The target is a restriction endonuclease subunit S from the Terrabacteria group, possibly just one domain of it. The site is a largely helical surface of aliphatic and aromatic side chains, bordered by charged residues and loops.

Target sequence: MSRLDELIEKLCPDGVEMHELQELFTTRNGYTPSKSKSEFWENGTVPWFKMEDIRANGNILSDALQHVNECAVKGQLFPENSIIVATSATVGEHALITVPSLANQRFTYLMVKPEYEDRFMPKFLFYYCYKLDKYCLQNLNQSSFASVDMKKFAKFKFPVPPLEVQREIVHILDYFTLLTA

The starting binder, a 70-residue miniprotein: MTDQEIKQLALEVLLKMLIDRIFSKDSLKEVIYEEGKEYGDDNSKETVDKIVDFFEAYVDGELEEFKKEQ

Backbone model:
């Protein structure tokens, strides 16, 4: 009997709850500071993520290829351990961002609500977003430009396993990723 | 399929089996066996067979041996 079997039988033998994305996360679109204001783009220290960052550096990111000046920030930076999900143009990609950041308007930030912060490992949510990516591709608006139906997006469900079960799942997936790297 | 597409497919299959185990009365070994049969006849079979081999090593406590054999 595997370690995962033991944990499930001990902690959640009857399954776990499924909760909608809109229950678990606050969501916000990214944005692009005005390109005509050179001061927004000079001496930048704030990472500003685009799809190019995922292409260049993978799906778990601690820095961006491009930075913006702090004066370009509208309100607060998006917090560390947020997930960015491509919801327009190049749908079907996501990344875990391990630092405070901004991203362009093609991404939607997922920020775990305070009441759920102690219920999830960020990497568990990151891995589960591969199912969300597929769901996004299956739920596009009927238009000539790829964009996700955000009503359906909000209703996508995540399982809520005990943290020890999440940790074992992340361990297995991390190990597989290392072997195939 | 590109290497990126193959890797993403593998993660999706692994994740599906792991999550299905949470909602199943069956052991992980049984889930892997039954769901692995669904891939017996298409272009993804080779990728899924590698995933099944990986999982079998995990279930049997043989991941370090599996790593050495590649």
């Amino acid at each position: 009997m595997s370690r995962l079997d033991e944990l499930i039988e001990k902690l959640c033998p009857d399954g776990v709850e499924m909760h909608e994305l809109q229950e678990l996360f606050t969501t916000r679109n990214g944005y692009t500071p005005s390109k005509s204001k050179s001061e927004f783009w000079e001496n930048g220290t704030v990472p500003w993520f685009k799809m190019e960052d995922i292409r260049a550096n993978g799906n778990i990111l601690s820095d961006a290829l491009q930075h913006v000046n702090e004066c370009a920030v509208k309100g607060q930076l998006f917090p560390e351990n947020s997930i960015i999900v491509a919801t327009s143009a190049t749908v079907g990609e996501h990344a875990l961002i391990t630092v405070p950041s901004l991203a362009n308007q093609r991404f939607t930030y997922l920020m775990v609500k305070p009441e759920y912060e102690d219920r999830f490992m960020p990497k568990f949510l990151f891995y589960y977003c591969y199912k969300l990516d597929k769901y996004c591709l299956q739920n596009l608006n009927q238009s000539s430009f790829a964009s996700v139906d955000m009503k359906k997006f909000a209703k996508f469900k995540f399982p809520v396993p005990p943290l020890e079960v999440q940790r074992e799942i992340v361990h297995i997936l991390d190990y597989f990723t290392l072997l195939t790297a | 399929m590109t290497d990126q597409e193959i890797k993403q497919l593998a993660l999706e299959v692994l994740l599906k089996m792991l999550i299905d185990r949470i909602f199943s009365k069956d052991s992980l070994k049984e889930v892997i066996y039954e769901e692995g049969k669904e891939y017996g006849d298409d272009n993804s079979k080779e990728t899924v067979d590698k995933i099944v081999d990986f999982f079998e090593a995990y279930v049997d406590g043989e991941l370090e041996e599996f790593k050495k054999e590649q």

All structures and outcomes here are predictions, untested by experiment. Each mutant is made from the working design, the best so far, and compared with it. Mutated residues are the binder's, and the residues they touch are the target's.

What happens with Gln8His, Arg21Glu and Phe55Ala? Arg21 forms salt bridges with Asp5 and Glu9 and leans on Ile8, while the other two hardly reach the target. Computed binding goes down sharply, and no reliable pose emerges. Glutamate facing acidic residues is a plausible cause.

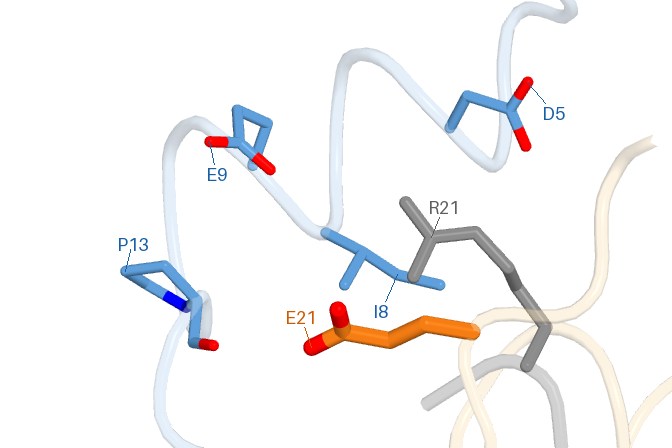
Arg21Glu near Asp5, Ile8, Glu9 and Pro13, with the old side chain gray, the new one orange and target residues blue. Dashes in these pictures mark polar contacts in a single prediction; some don't hold up in repeat predictions, and the text doesn't count them.

How does the binder take Leu28Phe, Phe54Ile and Tyr58His? Leu28 has a backbone hydrogen bond with Asp5, and Phe54 rests against Ile172, Tyr175, Phe176 and Leu179. Tyr58 touches Ser2, Leu4 and Ile172, hydrogen-bonding to Glu168 and the Leu4 backbone. Computed binding falls steeply, leaving the pose uncertain. Shrinking two well-connected aromatics may be responsible.

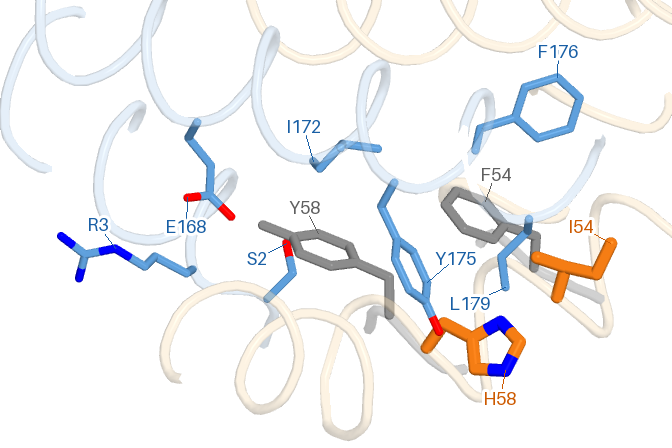
Tyr58His and Phe54Ile beside Glu168, Ile172, Tyr175 and Phe176.

What about Leu14Thr, Phe23His and Val59Glu? Leu14 meets Leu173 and Phe176, Phe23 covers Gly15, Val16 and Met18, and Val59 grazes Ser2. Computed binding holds about level. Thr14 keeps only Leu173 and His23 only Gly15, while Glu59 hydrogen-bonds to the Ser2 backbone but sits near the like-charged Asp5. Gains and losses may cancel, and the starting design stays.

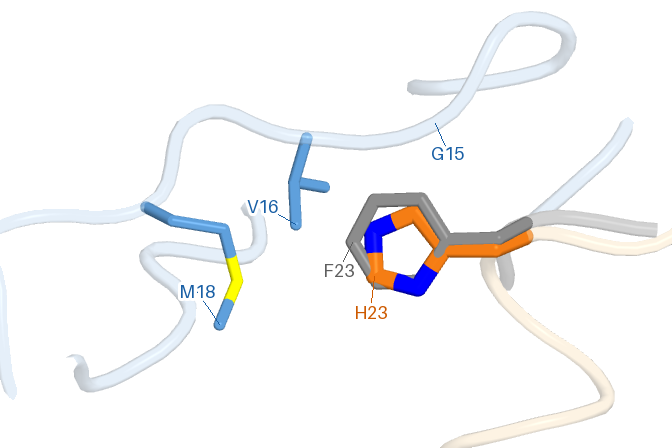
Phe23His next to Gly15, Val16 and Met18.

Where do Phe23Trp, Tyr58Pro and Phe66Met lead? Phe23 lies against the loop around Val16, Tyr58 between Leu4 and Ile172, and Phe66 against Leu179. Computed binding goes far down, with no trustworthy pose. Proline cannot make the tyrosine's side-chain hydrogen bonds and may also distort the binder's third helix.

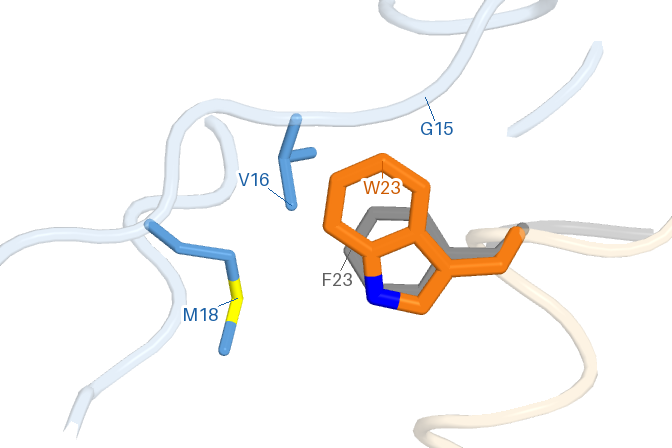
Phe23Trp with Gly15, Val16 and Met18.

What follows from Gln8Glu, Arg21Lys and Phe54Ile? Gln8 skims Gly92, Tyr130 and Asp133, Arg21 pairs with Asp5 and Glu9, and Phe54 occupies the hydrophobic patch around Phe176. The drop in computed binding is large, and the binder cannot be placed with confidence. Lysine preserves the charge, so suspicion falls on the recurring Phe54Ile, though nothing isolates it.

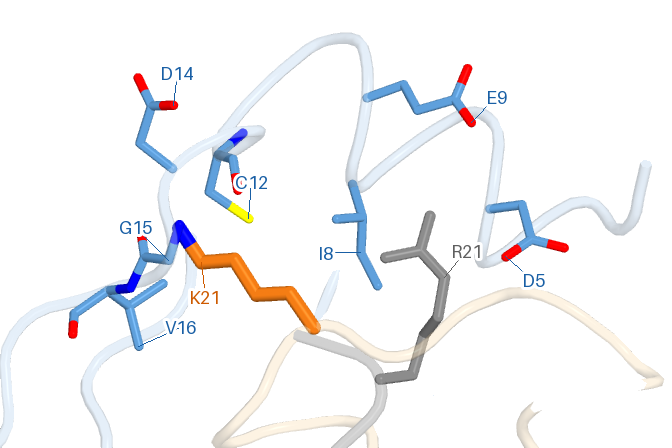
Arg21Lys, laid onto the earlier pose, near Asp5, Ile8 and Glu9.

How do Ala10Ile, Tyr58Val and Phe66Met fare? The original residues touch Phe176, the Leu4 and Ile172 region, and Leu179, respectively. Computed binding plunges, again without a dependable pose. Valine lacks the tyrosine's reach and hydroxyl, which could matter here.

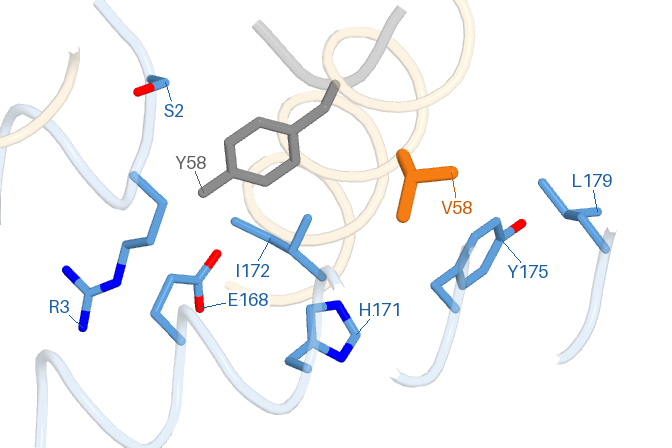
Tyr58Val, laid onto the earlier pose, near Ser2, Glu168 and Ile172.

What do Lys7Met, Glu12Ser and Lys67Val bring? Lys7 only brushes Thr180 and Ala181, Glu12 brushes Tyr130 and Lys134, and Lys67 lies against Leu179. Computed binding goes up, and this becomes the working design. The pose shifts: Met7 nestles against Tyr127, Tyr130 and Phe176, Ser12 hydrogen-bonds to Lys131, and Val67 meets Tyr175, Leu178 and Leu179. Trading lysines for nonpolar side chains probably suits these hydrophobic surfaces, though the three mutations share the credit.

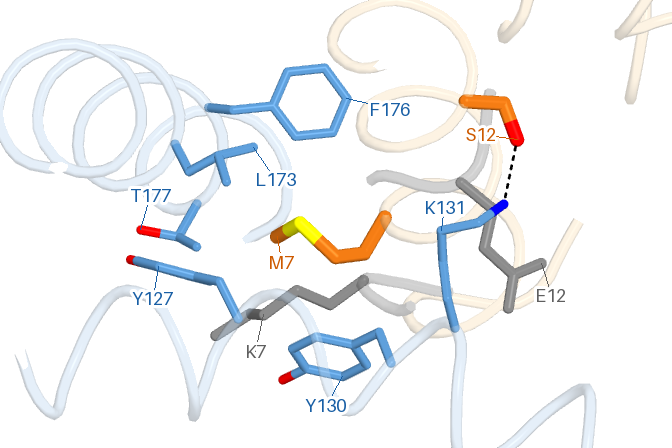
Lys7Met and Glu12Ser near Tyr127, Tyr130, Lys131 and Phe176, with the old binder laid onto the new pose.

From there, what do Ile6Ser, Leu11Gln and Leu18Phe do? In the shifted pose, Ile6 touches Phe176, Leu11 touches Tyr127, Tyr128 and Lys131, and Leu18 touches Ile8, Val16 and Pro161. Computed binding goes down a long way. Ser6 nearly loses Phe176, Gln11 sits against Tyr127, Tyr130 and Leu173, and Phe18 adds Val165 and Ile169. Burying a polar amide at position 11 may be costly.

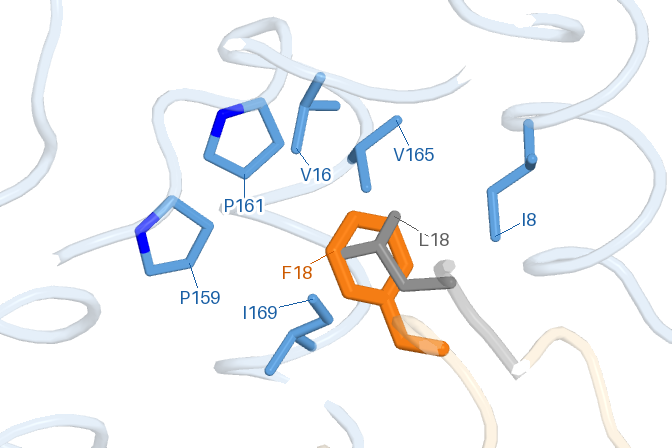
Leu18Phe among Ile8, Val16, Pro161, Val165 and Ile169.

What comes of Gln4Thr, Glu38Leu and Tyr58Trp? Gln4 hydrogen-bonds to Glu93 and touches Tyr130, Glu38 forms a salt bridge with Lys134, and Tyr58 still bonds to Leu4 and Glu168. The result is a heavy loss of computed binding. Trp58 retains Ser2, Leu4 and Ile172, but the polar links at all three positions vanish, suggesting that packing alone cannot replace them.

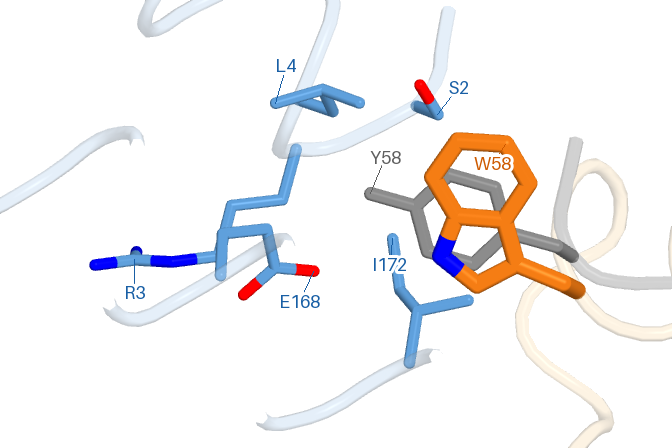
Tyr58Trp beside Ser2, Leu4, Glu168 and Ile172.

And if the mutations are Ala10Val, Tyr58Met and Gln70Met? Ala10 touches Phe176, Tyr58 links Leu4 with Glu168 and Ile172, and Gln70 touches Leu179. Computed binding sinks far below that of the working design. Val10 keeps its contact, but Met58 holds only Ile172 and Met70 scarcely reaches Leu179. Losing the tyrosine's ring and hydrogen bonds is a likely contributor.

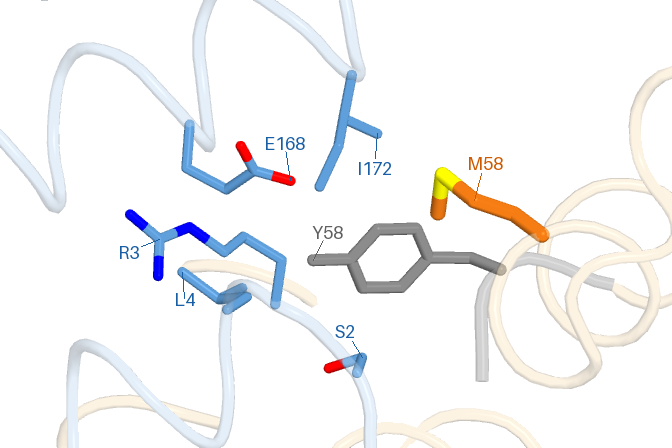
Tyr58Met near Ser2, Leu4, Glu168 and Ile172.

What is the effect of Ile6Lys, Leu11Ile and Phe23Arg? Ile6 rests on Phe176, Leu11 on Tyr127, Tyr128 and Lys131, and Phe23 now on Leu4, Asp5 and Ile8. Computed binding rises, making this the working design. Lys6 spans Phe176 and Thr180, Ile11 fits among Tyr128, Tyr130, Lys131 and Leu173, and Arg23 touches Asp5 and forms a salt bridge with Glu9. A positive charge plausibly suits that acidic edge, although the other mutations may help too.

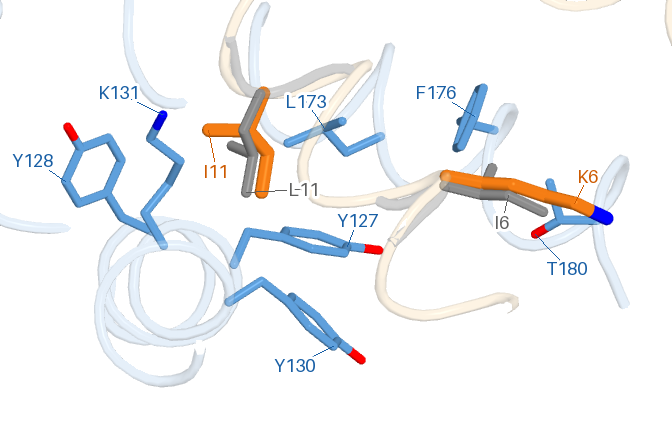
Leu11Ile and Ile6Lys with Tyr128, Tyr130, Lys131, Leu173, Phe176 and Thr180.

How do Gln4Lys, Ser12Asn and Val67Ile compare? Gln4 hydrogen-bonds to Glu93 and the Gly92 backbone, Ser12 bonds to Lys131, and Val67 now touches only Tyr175. Computed binding is essentially unchanged, so the working design stays. Lys4 makes salt bridges with Glu93 and Asp133, Asn12 keeps its hydrogen bond, and Ile67 adds Leu178 and Leu179. The contacts do not explain the lack of gain.

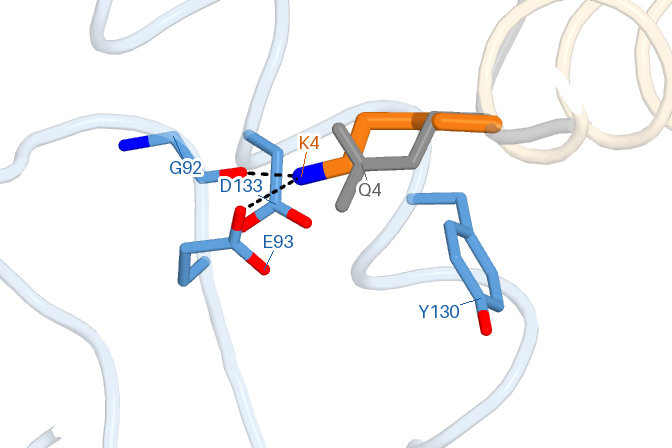
Gln4Lys beside Gly92, Glu93, Tyr130 and Asp133.

What happens on making Met7Phe, Ile19Leu and Arg23Lys? Met7 contacts Tyr127, Tyr130, Phe176 and Thr177, Ile19 grazes Val16, and Arg23 pairs with Glu9. Down goes computed binding. Phe7 trades Tyr127 for Thr180 and Leu19 reaches Pro159, but Lys23 finds no lasting partner. The missing salt bridge may be the cost.

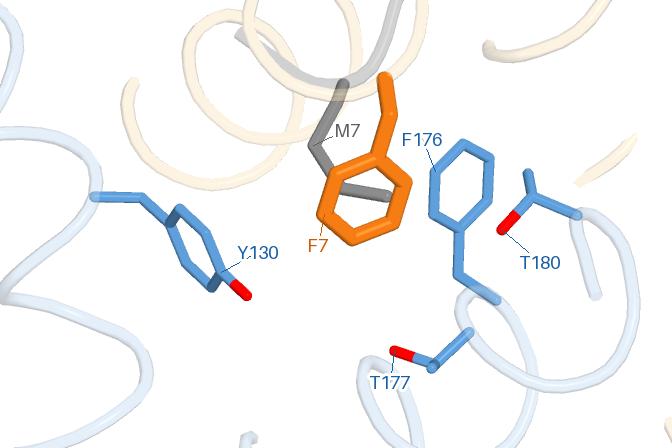
Met7Phe near Tyr130, Phe176, Thr177 and Thr180, with the old binder laid onto the new pose.

Where do Met7Lys, Arg23Lys and Glu38Asp leave the design? Met7 sits in its aromatic cluster, Arg23 pairs with Glu9, and Glu38 pairs with Lys134. Computed binding goes down severely. The pose shifts, Lys7 touches only Thr180, both salt bridges disappear, and the binder's Gln4 loses its partners. The cluster probably disfavors a charge, and aspartate may be too short for Lys134.

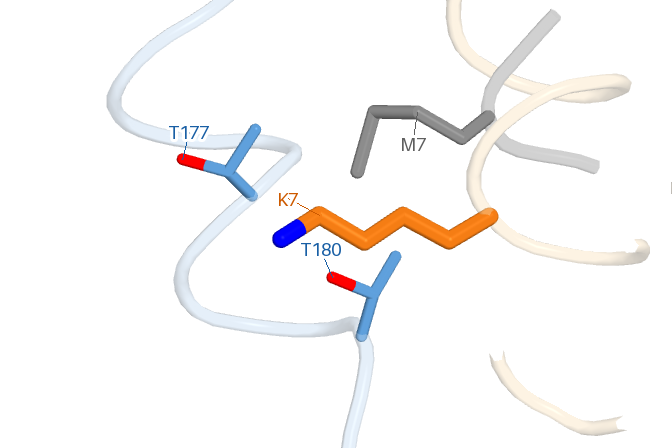
Met7Lys near Thr177 and Thr180, with the old binder laid onto the new pose.

What about combining Gln4Asn, Met7Phe and Leu18Val? Gln4 engages Gly92, Glu93 and Tyr130, Met7 the aromatic cluster, and Leu18 the patch of Ile8, Val16 and Pro161. Computed binding hardly moves, and the mutant is not kept. Asn4 loses Glu93, Val18 touches Leu4 and Ile8, and Phe7 preserves the methionine's partners. Phenylalanine thus looks tolerable here, pointing to its companions in the earlier decline.

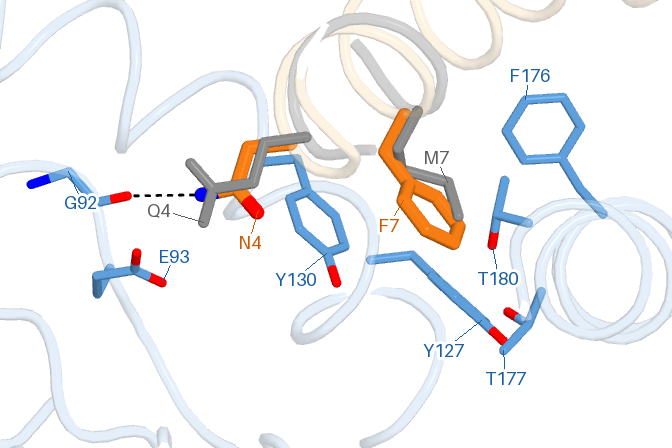
Met7Phe and Gln4Asn with Gly92, Glu93, Tyr127, Tyr130 and Phe176.

How does the interface respond to Arg21Asn, Arg23Tyr and Tyr58Glu? Both arginines pair with Glu9, Arg21 also bonds to the Pro13 backbone, and Tyr58 bonds to Leu4 and Glu168. Computed binding declines. Asn21 keeps the Pro13 bond and Tyr23 touches Asp5, but neither pairs with Glu9. Glu58 hydrogen-bonds to Ser2 yet sits close to Glu168, so the charges probably match less well at both spots.

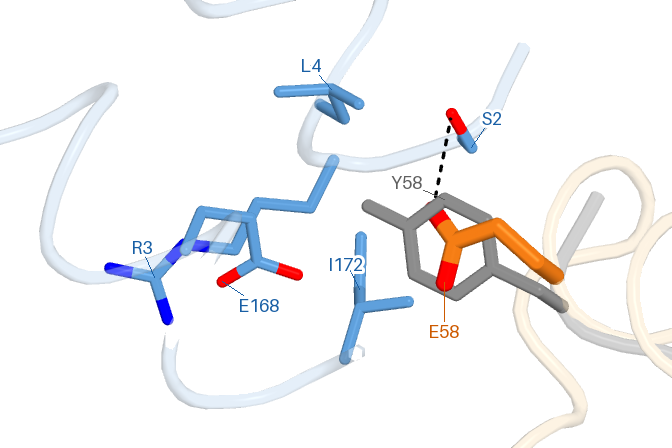
Tyr58Glu beside Ser2, Leu4, Glu168 and Ile172.

What results from Met7Ile, Leu18Phe and Leu63Val? Met7 lies among Tyr127, Tyr130, Phe176 and Thr177, Leu18 against Ile8, Val16 and Pro161, and Leu63 against Tyr175. This mutant's computed binding goes down. Ile7 loses Tyr127, Val63 almost lets go of Tyr175, and Phe18 exchanges Pro161 for Pro159 and Ile169. The shorter branched side chains may lack reach, or the ring may crowd its patch.

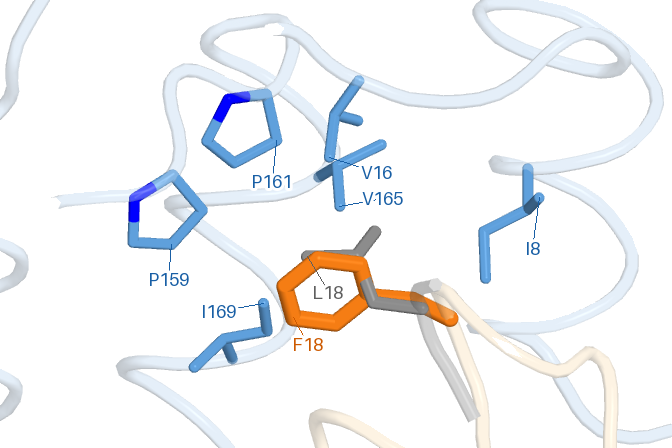
Leu18Phe among Ile8, Val16, Pro159 and Ile169.

What do Leu14Tyr, Phe54Ile and Val59His change? Leu14 touches Ile172 and Leu173, Phe54 spans Ile172, Tyr175, Phe176 and Leu179, and Val59 skims Ser2. Computed binding drops greatly. Tyr14 adds Leu4 and Phe176, Ile54 loses Ile172 and Tyr175, and His59 stays marginal. The binder's Lys6 and Met7 both lose Phe176, suggesting that the bulky tyrosine displaces them while isoleucine underfills the neighboring patch.

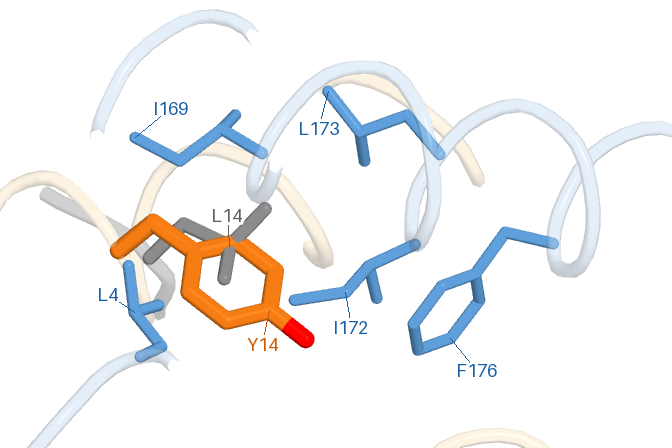
Leu14Tyr among Leu4, Ile169, Ile172, Leu173 and Phe176.

The best design overall carries Lys7Met, Glu12Ser and Lys67Val together with Ile6Lys, Leu11Ile and Phe23Arg. Its computed binding is far above that of the start, and its interface is predicted with confidence.

Final sequence: MTDQEKMQLAISVLLKMLIDRIRSKDSLKEVIYEEGKEYGDDNSKETVDKIVDFFEAYVDGELEEFVKEQ

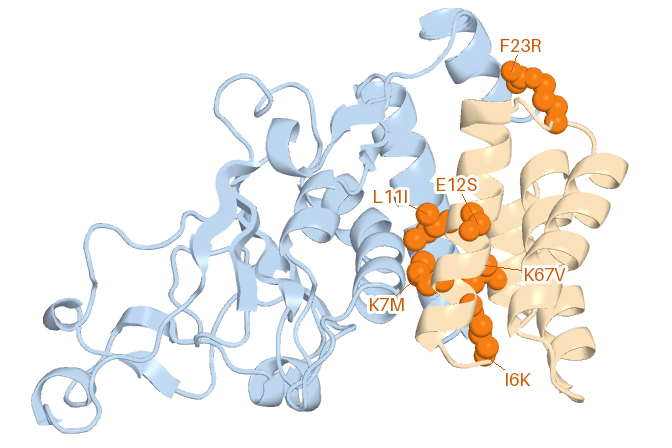
The final complex, with the target pale blue, the binder pale orange and the side chains that differ from the start as orange spheres.

The predictions favor a hydrophobic center with well-matched polar edges. On the binder's first helix, that means methionine or phenylalanine at 7 for the target's Tyr127, Tyr130 and Phe176, and aliphatic side chains at 11, 14 and 18. On its third helix, they favor Phe54 over the target's Ile172 to Leu179 patch, and Tyr58 for packing plus hydrogen bonds to the target's Leu4 and Glu168. Every mutant replacing either aromatic has lower computed binding.

At the edges, the predictions favor binder arginines at 21 and 23 facing the target's Glu9, glutamate at 38 for its Lys134, and a hydrogen-bonding residue at 12 for its Lys131. Binder positions 4 and 67 appear more forgiving. Since mutations always come in groups, the cautions are inferences: avoid lysine at 7 or 23, a polar residue at 11, large rings at 14 or 18, and acids at 21 or 58.